Design review: a nanobody against an Actinomycetes acetyltransferase

The residue to notice first at this site is a phenylalanine near the end of a target helix. It offers an aromatic face to a binder, with arginines close by on the same helix. Across the site, a pair of neighboring aspartates adds negative charge, and several stretches of exposed backbone can take hydrogen bonds. The target is an acetyl transferase from Actinomycetes, possibly a single domain of it, and the binder is a nanobody.

Target sequence: MALNLRPLALDDVAAVHDWARLPESCRFQAWGPNTYDQTRAYVRAAVAAPPNRLVFGVLVDGDVVGTAELKLHGPSTGEIAYAVHPRLWGKGIATAAARELLRMGFGEHGRHRMFGTCDPRNLASAAVLRKIGMRYEGRMRGTAYVRDGWRDSDLYAILADD
Starting nanobody sequence: QVQLVESGGGLVQAGGSLRLSCAASGSIPSTYVMGWYRQAPGKQRELVATIQSSGRINYADSVKGRFTISRDNAKNTVYLQMNSLKPEDTAVYYCRHKSFTIEENEAYWGQGTQVTVSS

In silico complex, binder last:
């Protein structure tokens, strides 16, 4: 299984929509399930993003099956996010994508601190963040309003010298 | 895998200087953090100084202004210049290399080199 990241491209809309339209993909997210137009808007925004927001397609055997995002905050901090098509969950793809984001953040972007967040009920996401070496730092209360109410976020982070 | 070879430890009088070296070999990725940790008898291992592949440097408060970490990229070697040494600096100094790749983010340790500062 060949896994790599490359910048998300306008031609990726259909591939992204294949998971973004699914309720499973947004169970813990404020967005979705997406209409095709909503997915297209997301991809266009990602491609046109300012330099501090880097959005990649996650490719397995040449097919876009997820996204990975690196957001740069100030001079020393980066934030990671990722999504993988539900049909490919449990195969270590999210963990590999997250590791590559750490490599880029600590490498060419010179970050000191990298963090990620997840819904407290999203045990799979928490496991990924821990597997890549992040440490739990606390629960941020009321960070998002989602369909049925306010949701908290659990904060995980890793320092370059951890 | 990364292998680390430390050198430069020894016995020195308080106020003196030593220079530690750590050479890395093996499969060295482009993204890493290298540096020095120390462990005194009966104490936990603590960070002394690190340098990222990007060039960003971090020092423990206890050594700021006295110790300087530097790097020779051609030799995959980091150096720790230790000036104004105090008896409290007595410890085994360990080199550490933390690798970051898509497959892993592993830490590798040297065997350690003893630094003894006599009063």
């Amino acid at each position: 299984m060949a896994l790599n990241l490359r910048p998300l491209a306008l031609d990726d809309v259909a591939a992204v929509h294949d998971w973004a339209r699914l309720p499973e993909s947004c169970r813990f997210q404020a967005w979705g399930p997406n209409t095709y137009d909503q997915t297209r808007a997301y991809v266009r925004a990602a491609v046109a993003a300012p330099p501090n927001r880097l959005v990649f397609g996650v490719l397995v055997d040449g097919d876009v099956v997820g996204t990975a995002e690196l957001k740069l905050h100030g001079p020393s901090t980066g934030e990671i996010a990722y999504a993988v098509h539900p049909r490919l969950w449990g195969k270590g793809i999210a963990t590999a994508a997250a590791r590559e984001l750490l490599r880029m953040g600590f490498g060419e972007h010179g970050r000191h601190r990298m963090f990620g967040t997840c819904d407290p009920r999203n045990l799979a996401s928490a496991a990924v963040l821990r597997k890549i070496g992040m440490r739990y730092e606390g629960r941020m209360r009321g960070t998002a309003y989602v369909r049925d109410g306010w949701r908290d976020s659990d904060l995980y982070a890793i320092l370059a010298d951890d | 895998q990364v292998q680390l070879v430390e050198s430069g430890g020894g016995l020195v009088q308080a106020g003196g200087s030593l220079r530690l070296s750590c050479a890395a070999s093996g499969s060295i990725p482009s993204t890493y953090v290298m540096g020095w940790y120390r462990q005194a008898p009966g104490k936990q291992r603590e960070l002394v100084a690190t340098i990222q592949s990007s060039g960003r440097i971090n020092y423990a408060d206890s050594v700021k202004g006295r110790f300087t970490i530097s790097r020779d990229n051609a030799k995959n070697t980091v150096y720790l210049q230790m000036n104004s040494l105090k008896p409290e600096d007595t410890a085994v100094y360990y080199c550490r290399h933390k690798s970051f790749t898509i497959e892993e983010n592993e830490a590798y340790w040297g065997q350690g080199t003893q630094v003894t500062v006599s009063s």

Residues are numbered sequentially along each chain, so the nanobody numbers do not follow an antibody scheme. Every structure and every binding outcome described here is computed, not measured, and whether any of these designs really binds is unknown.

The phenylalanine is target F106, flanked by target R103 and G107. In the starting design, binder T31 in CDR1 and F100 in CDR3 pack there. Binder Q52 and R56 in CDR2 reach target backbone nearby, while V33, T50 and N58 sit by target A160 and D161. In CDR3, R96 and K98 hydrogen-bond to the backbone of target D162, I102 packs on target L3, A96 and E100, and N105 holds the backbone of target I132. The starting design is the first incumbent.

The first mutant combines V33->T in CDR1 with E103->D in CDR3. Its predicted binding strength seems higher than the incumbent's. V33 packs on target A160 and D161; T33 keeps that packing and adds a hydrogen bond to the backbone of A160. At 103, the binder's own backbone bonds to target R99 both before and after. The new polar contact at 33 is a plausible reason for the gain, but the mutations came together and neither can be credited alone. This mutant becomes the incumbent.

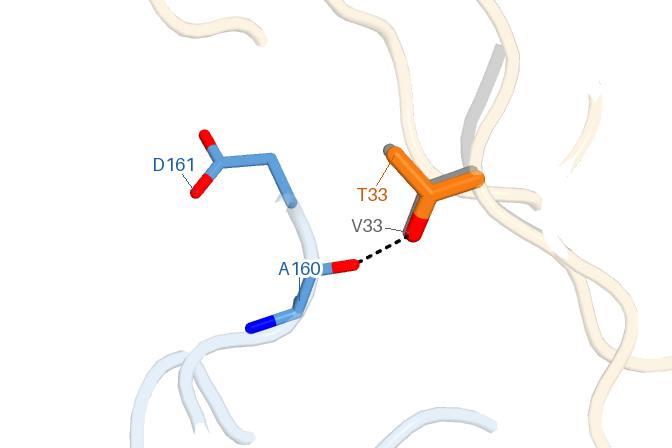
V33->T beside target A160 and D161, with the old side chain in gray, the new one in orange and the target's residues in blue. The close-ups each come from a single predicted structure, whose polar contacts are dashed; the text counts only contacts that most of the models share.

Next comes N105->W in CDR3. When it is introduced into the incumbent, predicted binding to the target is greatly weakened. N105 uses its side chain to hydrogen-bond to the backbone of target I132. The model does not place W105 with confidence, so its new contacts cannot be read. The likely problem is that a bulky aromatic replaces a compact polar side chain that was already well used.

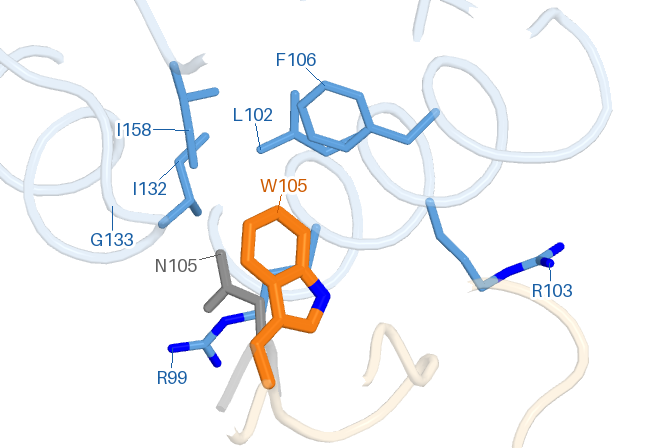
N105->W near target R99, L102, R103, F106, I132, G133 and I158.

Consider T50->R with Q52->W, both in CDR2, a pair that the predictions say worsens binding by a wide margin. In the incumbent, T50 packs on target D161 and hydrogen-bonds to it, while Q52 hydrogen-bonds to the backbone of target F106 and R111 and packs on A160. Neither replacement is confidently placed. An arginine near an aspartate sounds attractive on charge alone, but both new side chains are much larger, and bulk is the likelier trouble. The test does not separate the two.

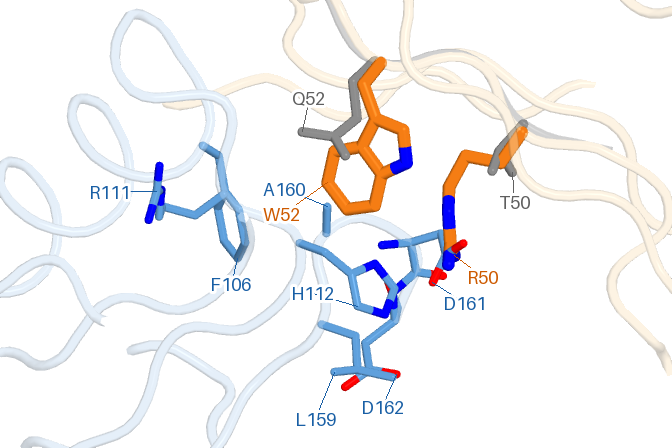
Q52->W and T50->R laid onto the earlier design's pose, near target F106, R111, H112, L159, A160, D161 and D162.

Flagging S54->P in CDR2 with F100->L in CDR3: probably far looser than the incumbent, by prediction. S54 only grazes target F106, G107 and G110, whereas F100 packs on target R103 and F106. The mutant's pose is too uncertain to show what replaces these contacts. Leucine is greasy but not aromatic, so a poorer match to F106 is a reasonable suspicion, though the proline may share the blame.

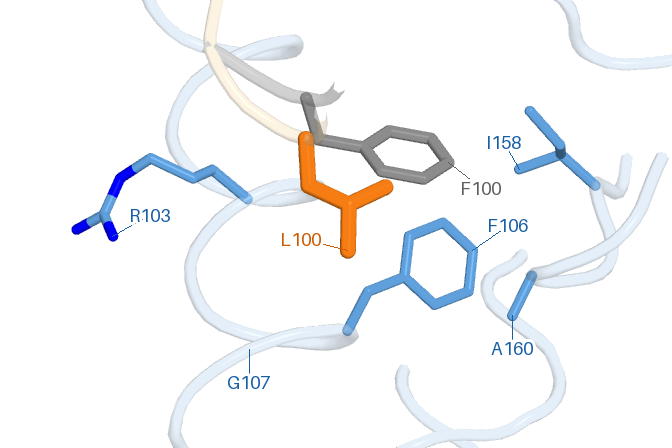
F100->L laid onto the earlier design's pose, near target R103, F106, G107, I158 and A160.

The mutations S30->L in CDR1 and N105->T in CDR3 leave the predicted hold of the binder on the target much looser than the incumbent's. S30 has only a light touch on target R103, and L30 settles against nothing on the target. T105 loses the hydrogen bond to the backbone of I132 and merely brushes target R99 and I132. Threonine is polar too, but shorter than asparagine, so polarity without sufficient reach may not be enough at 105. The share owed to L30 remains open.

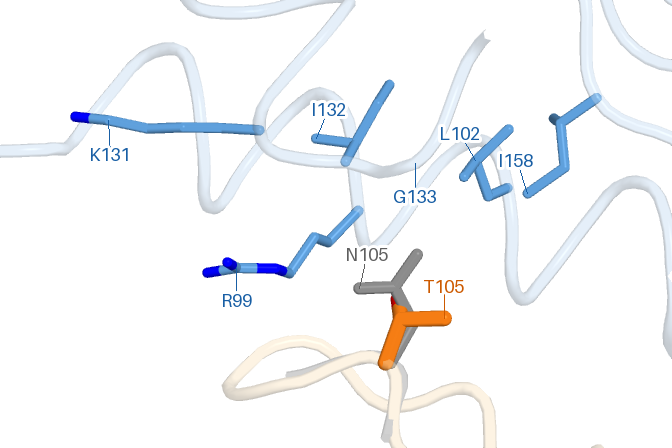
N105->T near target R99, L102, K131, I132, G133 and I158.

The Q52->L mutant, a single change in CDR2, is scored against the incumbent, and its predicted binding is judged far worse. Q52 spans two stretches of target backbone, at F106 and R111, and also packs on A160. Leucine is not much different in size but cannot make side-chain hydrogen bonds. The pose is not confident, yet the simplest inference is that the lost polar contacts matter. Here the loss belongs to position 52 alone.

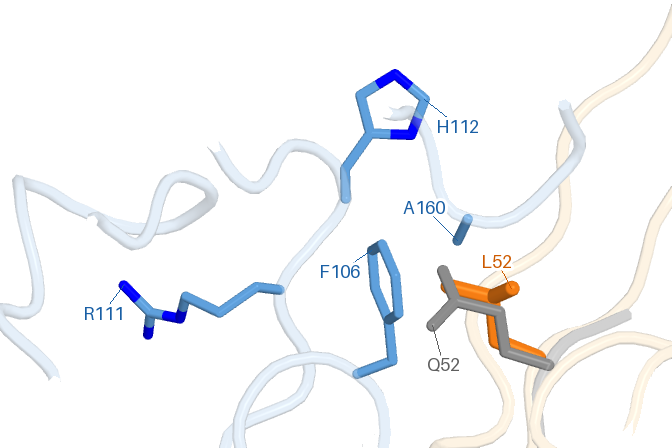
Q52->L laid onto the earlier design's pose, near target F106, R111, H112 and A160.

Predicted binding strength for the mutant with N58->T in CDR2 and T101->D in CDR3 seems far lower than for the incumbent. N58 gives up its hydrogen bond to target D161 and T58 only skims H112 and D161. Neighboring T50 loses its own bond to D161 as well. At 101, threonine lightly touches target R99, E100 and R103; aspartate still touches the two arginines, but no firm contact forms despite the opposite charges. The weakened grip on D161 is the likeliest explanation, although the pair was not tested apart.

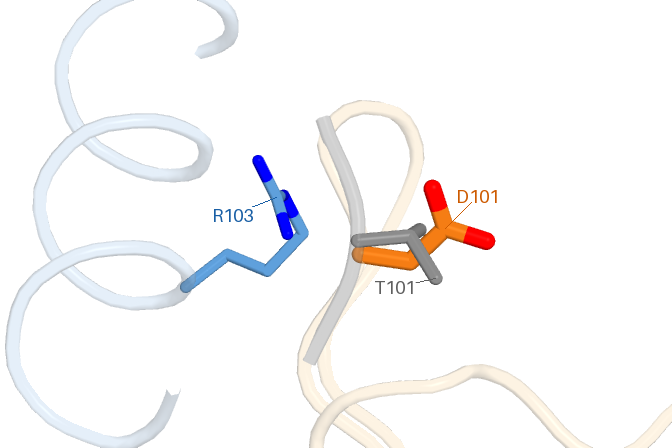
T101->D beside target R103.

When E104->G in CDR3 is introduced into the incumbent, predicted binding to the target is improved. E104 makes only slight contact with target R99, and G104 does much the same. Charge alone would favor keeping a glutamate near an arginine, so the contacts do not explain this gain. Because the mutation is tested alone, the credit does belong to it. This mutant becomes the incumbent.

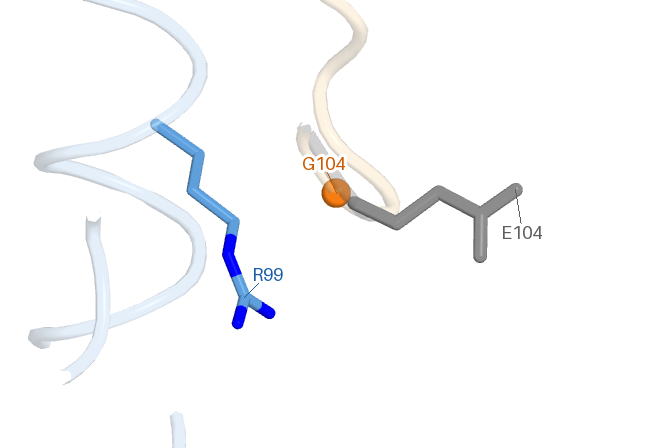
E104->G beside target R99.

Consider T50->V with S54->V, both in CDR2, which by prediction worsens binding, though less drastically than many changes here. V50 loses both the hydrogen bond to target D161 and the packing on it, keeping a faint touch. V54 gains packing on target G110, while binder R56 stops packing on target S76. Valine is close to threonine in size but lacks its hydroxyl, so the lost polar contact at 50 is a likely cost. The change at 54 may add to it.

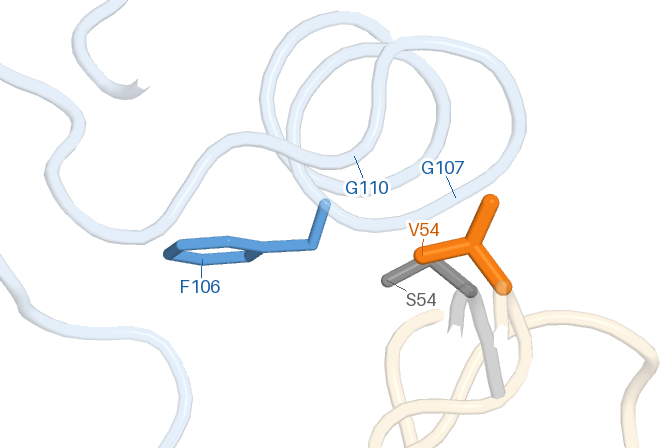
S54->V near target F106, G107 and G110.

Flagging N105->M in CDR3: probably far looser than the incumbent, by prediction. M105 does find a contact, packing on target I158, but the hydrogen bond to the backbone of I132 is gone and binder I102 no longer packs on target A96. The new greasy contact apparently does not repay the lost polar one.

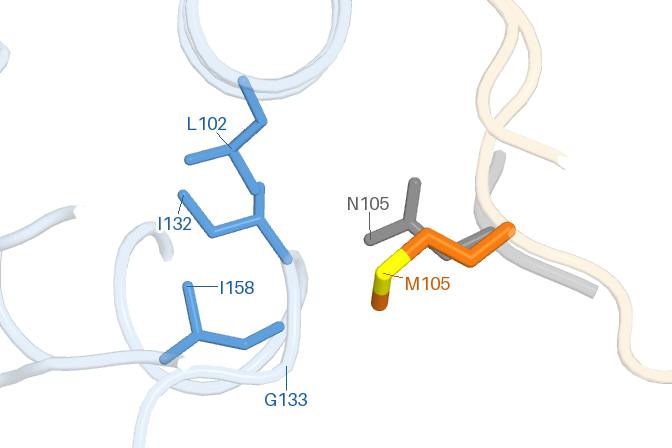
N105->M near target L102, I132, G133 and I158.

The mutations T31->R in CDR1 and G104->R in CDR3 leave the predicted hold on the target much looser than the incumbent's. T31 hydrogen-bonds to the backbone of target R103 and packs on R103, F106 and G107; G104 only grazes R99. Neither arginine is confidently placed. Both bring positive charge and bulk toward a surface that already has arginines, which is a plausible objection to either, but the pair cannot be divided.

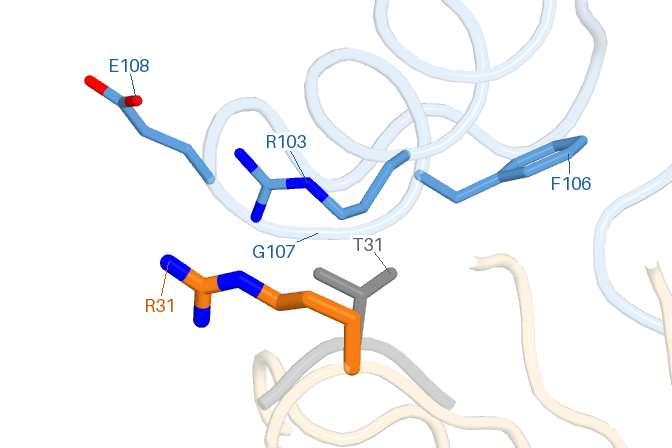
T31->R near target R103, F106, G107 and E108.

The T31->Q mutant, changed only in CDR1, is scored against the incumbent, and its predicted binding is judged far worse. Glutamine is uncharged and can hydrogen-bond, as threonine can, but it is longer. With no confident pose to inspect, size is the best available inference: the space beside R103, F106 and G107 seems to suit a small side chain.

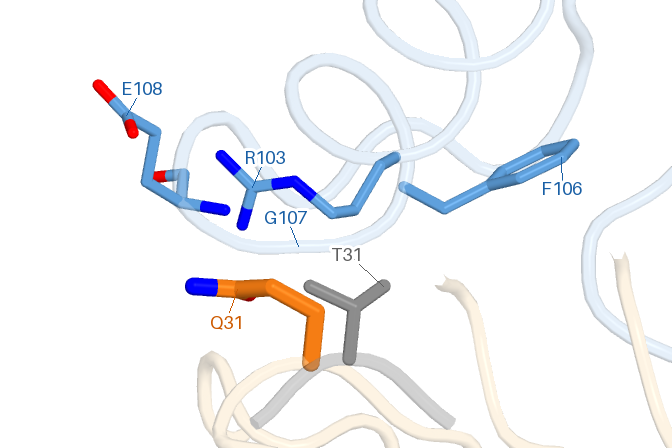
T31->Q near target R103, F106, G107 and E108.

Predicted binding strength for the S54->T mutant, a single CDR2 change, seems lower than for the incumbent. T54 turns a glancing contact into packing on target G107. Meanwhile, binder R56 loses its packing on target S76 and H112. The added bulk probably disturbs its more useful neighbor, so a local gain comes at a net cost.

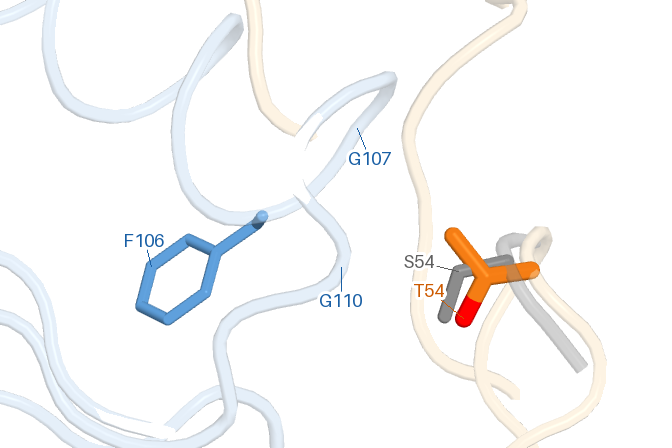
S54->T near target F106, G107 and G110.

When R56->Q in CDR2 and T101->V in CDR3 are introduced into the incumbent, predicted binding to the target is greatly weakened. R56 hydrogen-bonds to the backbone of target P75 and G110 and packs on S76 and H112, while T101 has only light contact with R99 and R103. The new side chains are not confidently placed. Glutamine is shorter than arginine and may not span the same contacts, but the valine was present too, so this remains a suspicion.

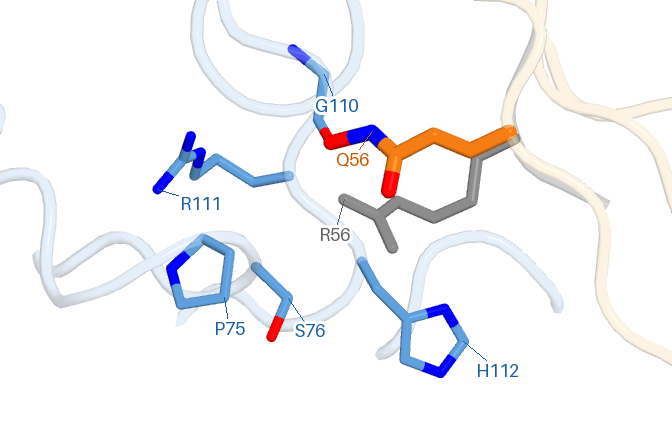
R56->Q near target P75, S76, G110, R111 and H112.

Consider T33->M in CDR1 with F100->I in CDR3, which by prediction worsens binding badly. M33 packs on target D161 but loses the hydrogen bond to the backbone of A160 and the packing there. I100 still packs on R103 and F106 and adds R99 and L102, but drops A160. Binder S30 and Y32 pick up new packing, while T31 loses its hydrogen bond to R103 and its packing on R103 and F106. More greasy contact does not rescue the mutant, perhaps because polar contacts are lost; the two mutations are not separated.

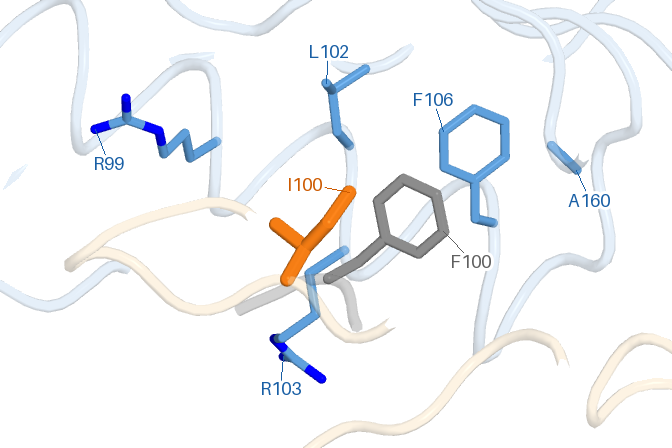
F100->I near target R99, L102, R103, F106 and A160.

Flagging T31->W in CDR1 with N105->I in CDR3: probably far looser than the incumbent, by prediction. The mutations replace two small polar residues, one bonded to the backbone of target R103 and the other to that of I132. Neither new side chain has a trustworthy position. Tryptophan is bulky and isoleucine cannot make a side-chain hydrogen bond, so either could be responsible.

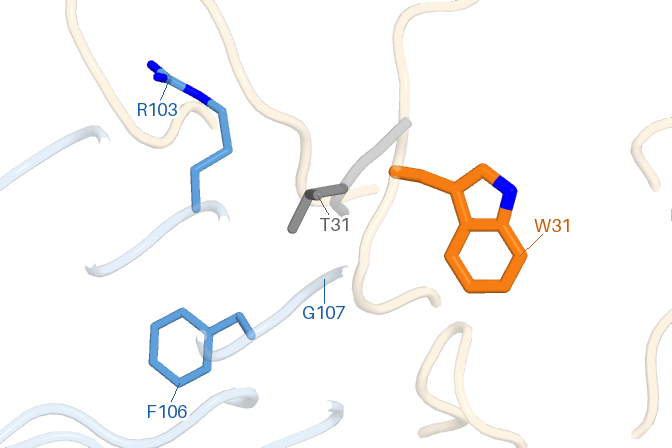
T31->W near target R103, F106 and G107.

The overall best is therefore the incumbent carrying V33->T, E103->D and E104->G. It is predicted to bind far better than the starting design, with moderate confidence in its interface.

Final nanobody sequence: QVQLVESGGGLVQAGGSLRLSCAASGSIPSTYTMGWYRQAPGKQRELVATIQSSGRINYADSVKGRFTISRDNAKNTVYLQMNSLKPEDTAVYYCRHKSFTIDGNEAYWGQGTQVTVSS

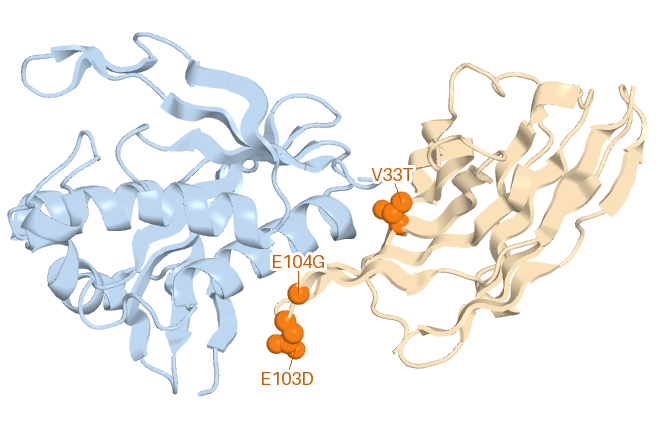
The whole final complex, with the target in pale blue, the binder in pale orange and the side chains that differ from the start as orange spheres.

What this target wants, as far as the predictions favor anything, is a binder that meets its exposed backbone with well-fitted polar side chains and its F106 with an aromatic one. The clearest positions are 31, 52 and 105, where single mutations cause large predicted losses. Keep a small polar threonine at 31, since even glutamine fares badly. Keep glutamine at 52 for the backbone of F106 and R111. Keep asparagine at 105 for the backbone of I132, because neither a bulky aromatic nor a greasy side chain replaces it.

Around D161, threonine at 50 and asparagine at 58 look valuable for their hydrogen bonds, and threonine at 33 looks promising for its bond to A160. Phenylalanine at 100 and arginine at 56 also appear worth keeping. All five of these rest on mutations tested in company, so hold them less firmly. At 54, stay with serine: threonine alone is predicted to weaken binding. At 104, glycine is favored over glutamate, for reasons the contacts do not reveal. Above all, avoid trading a polar contact for bulk or grease merely because the new side chain finds something to touch.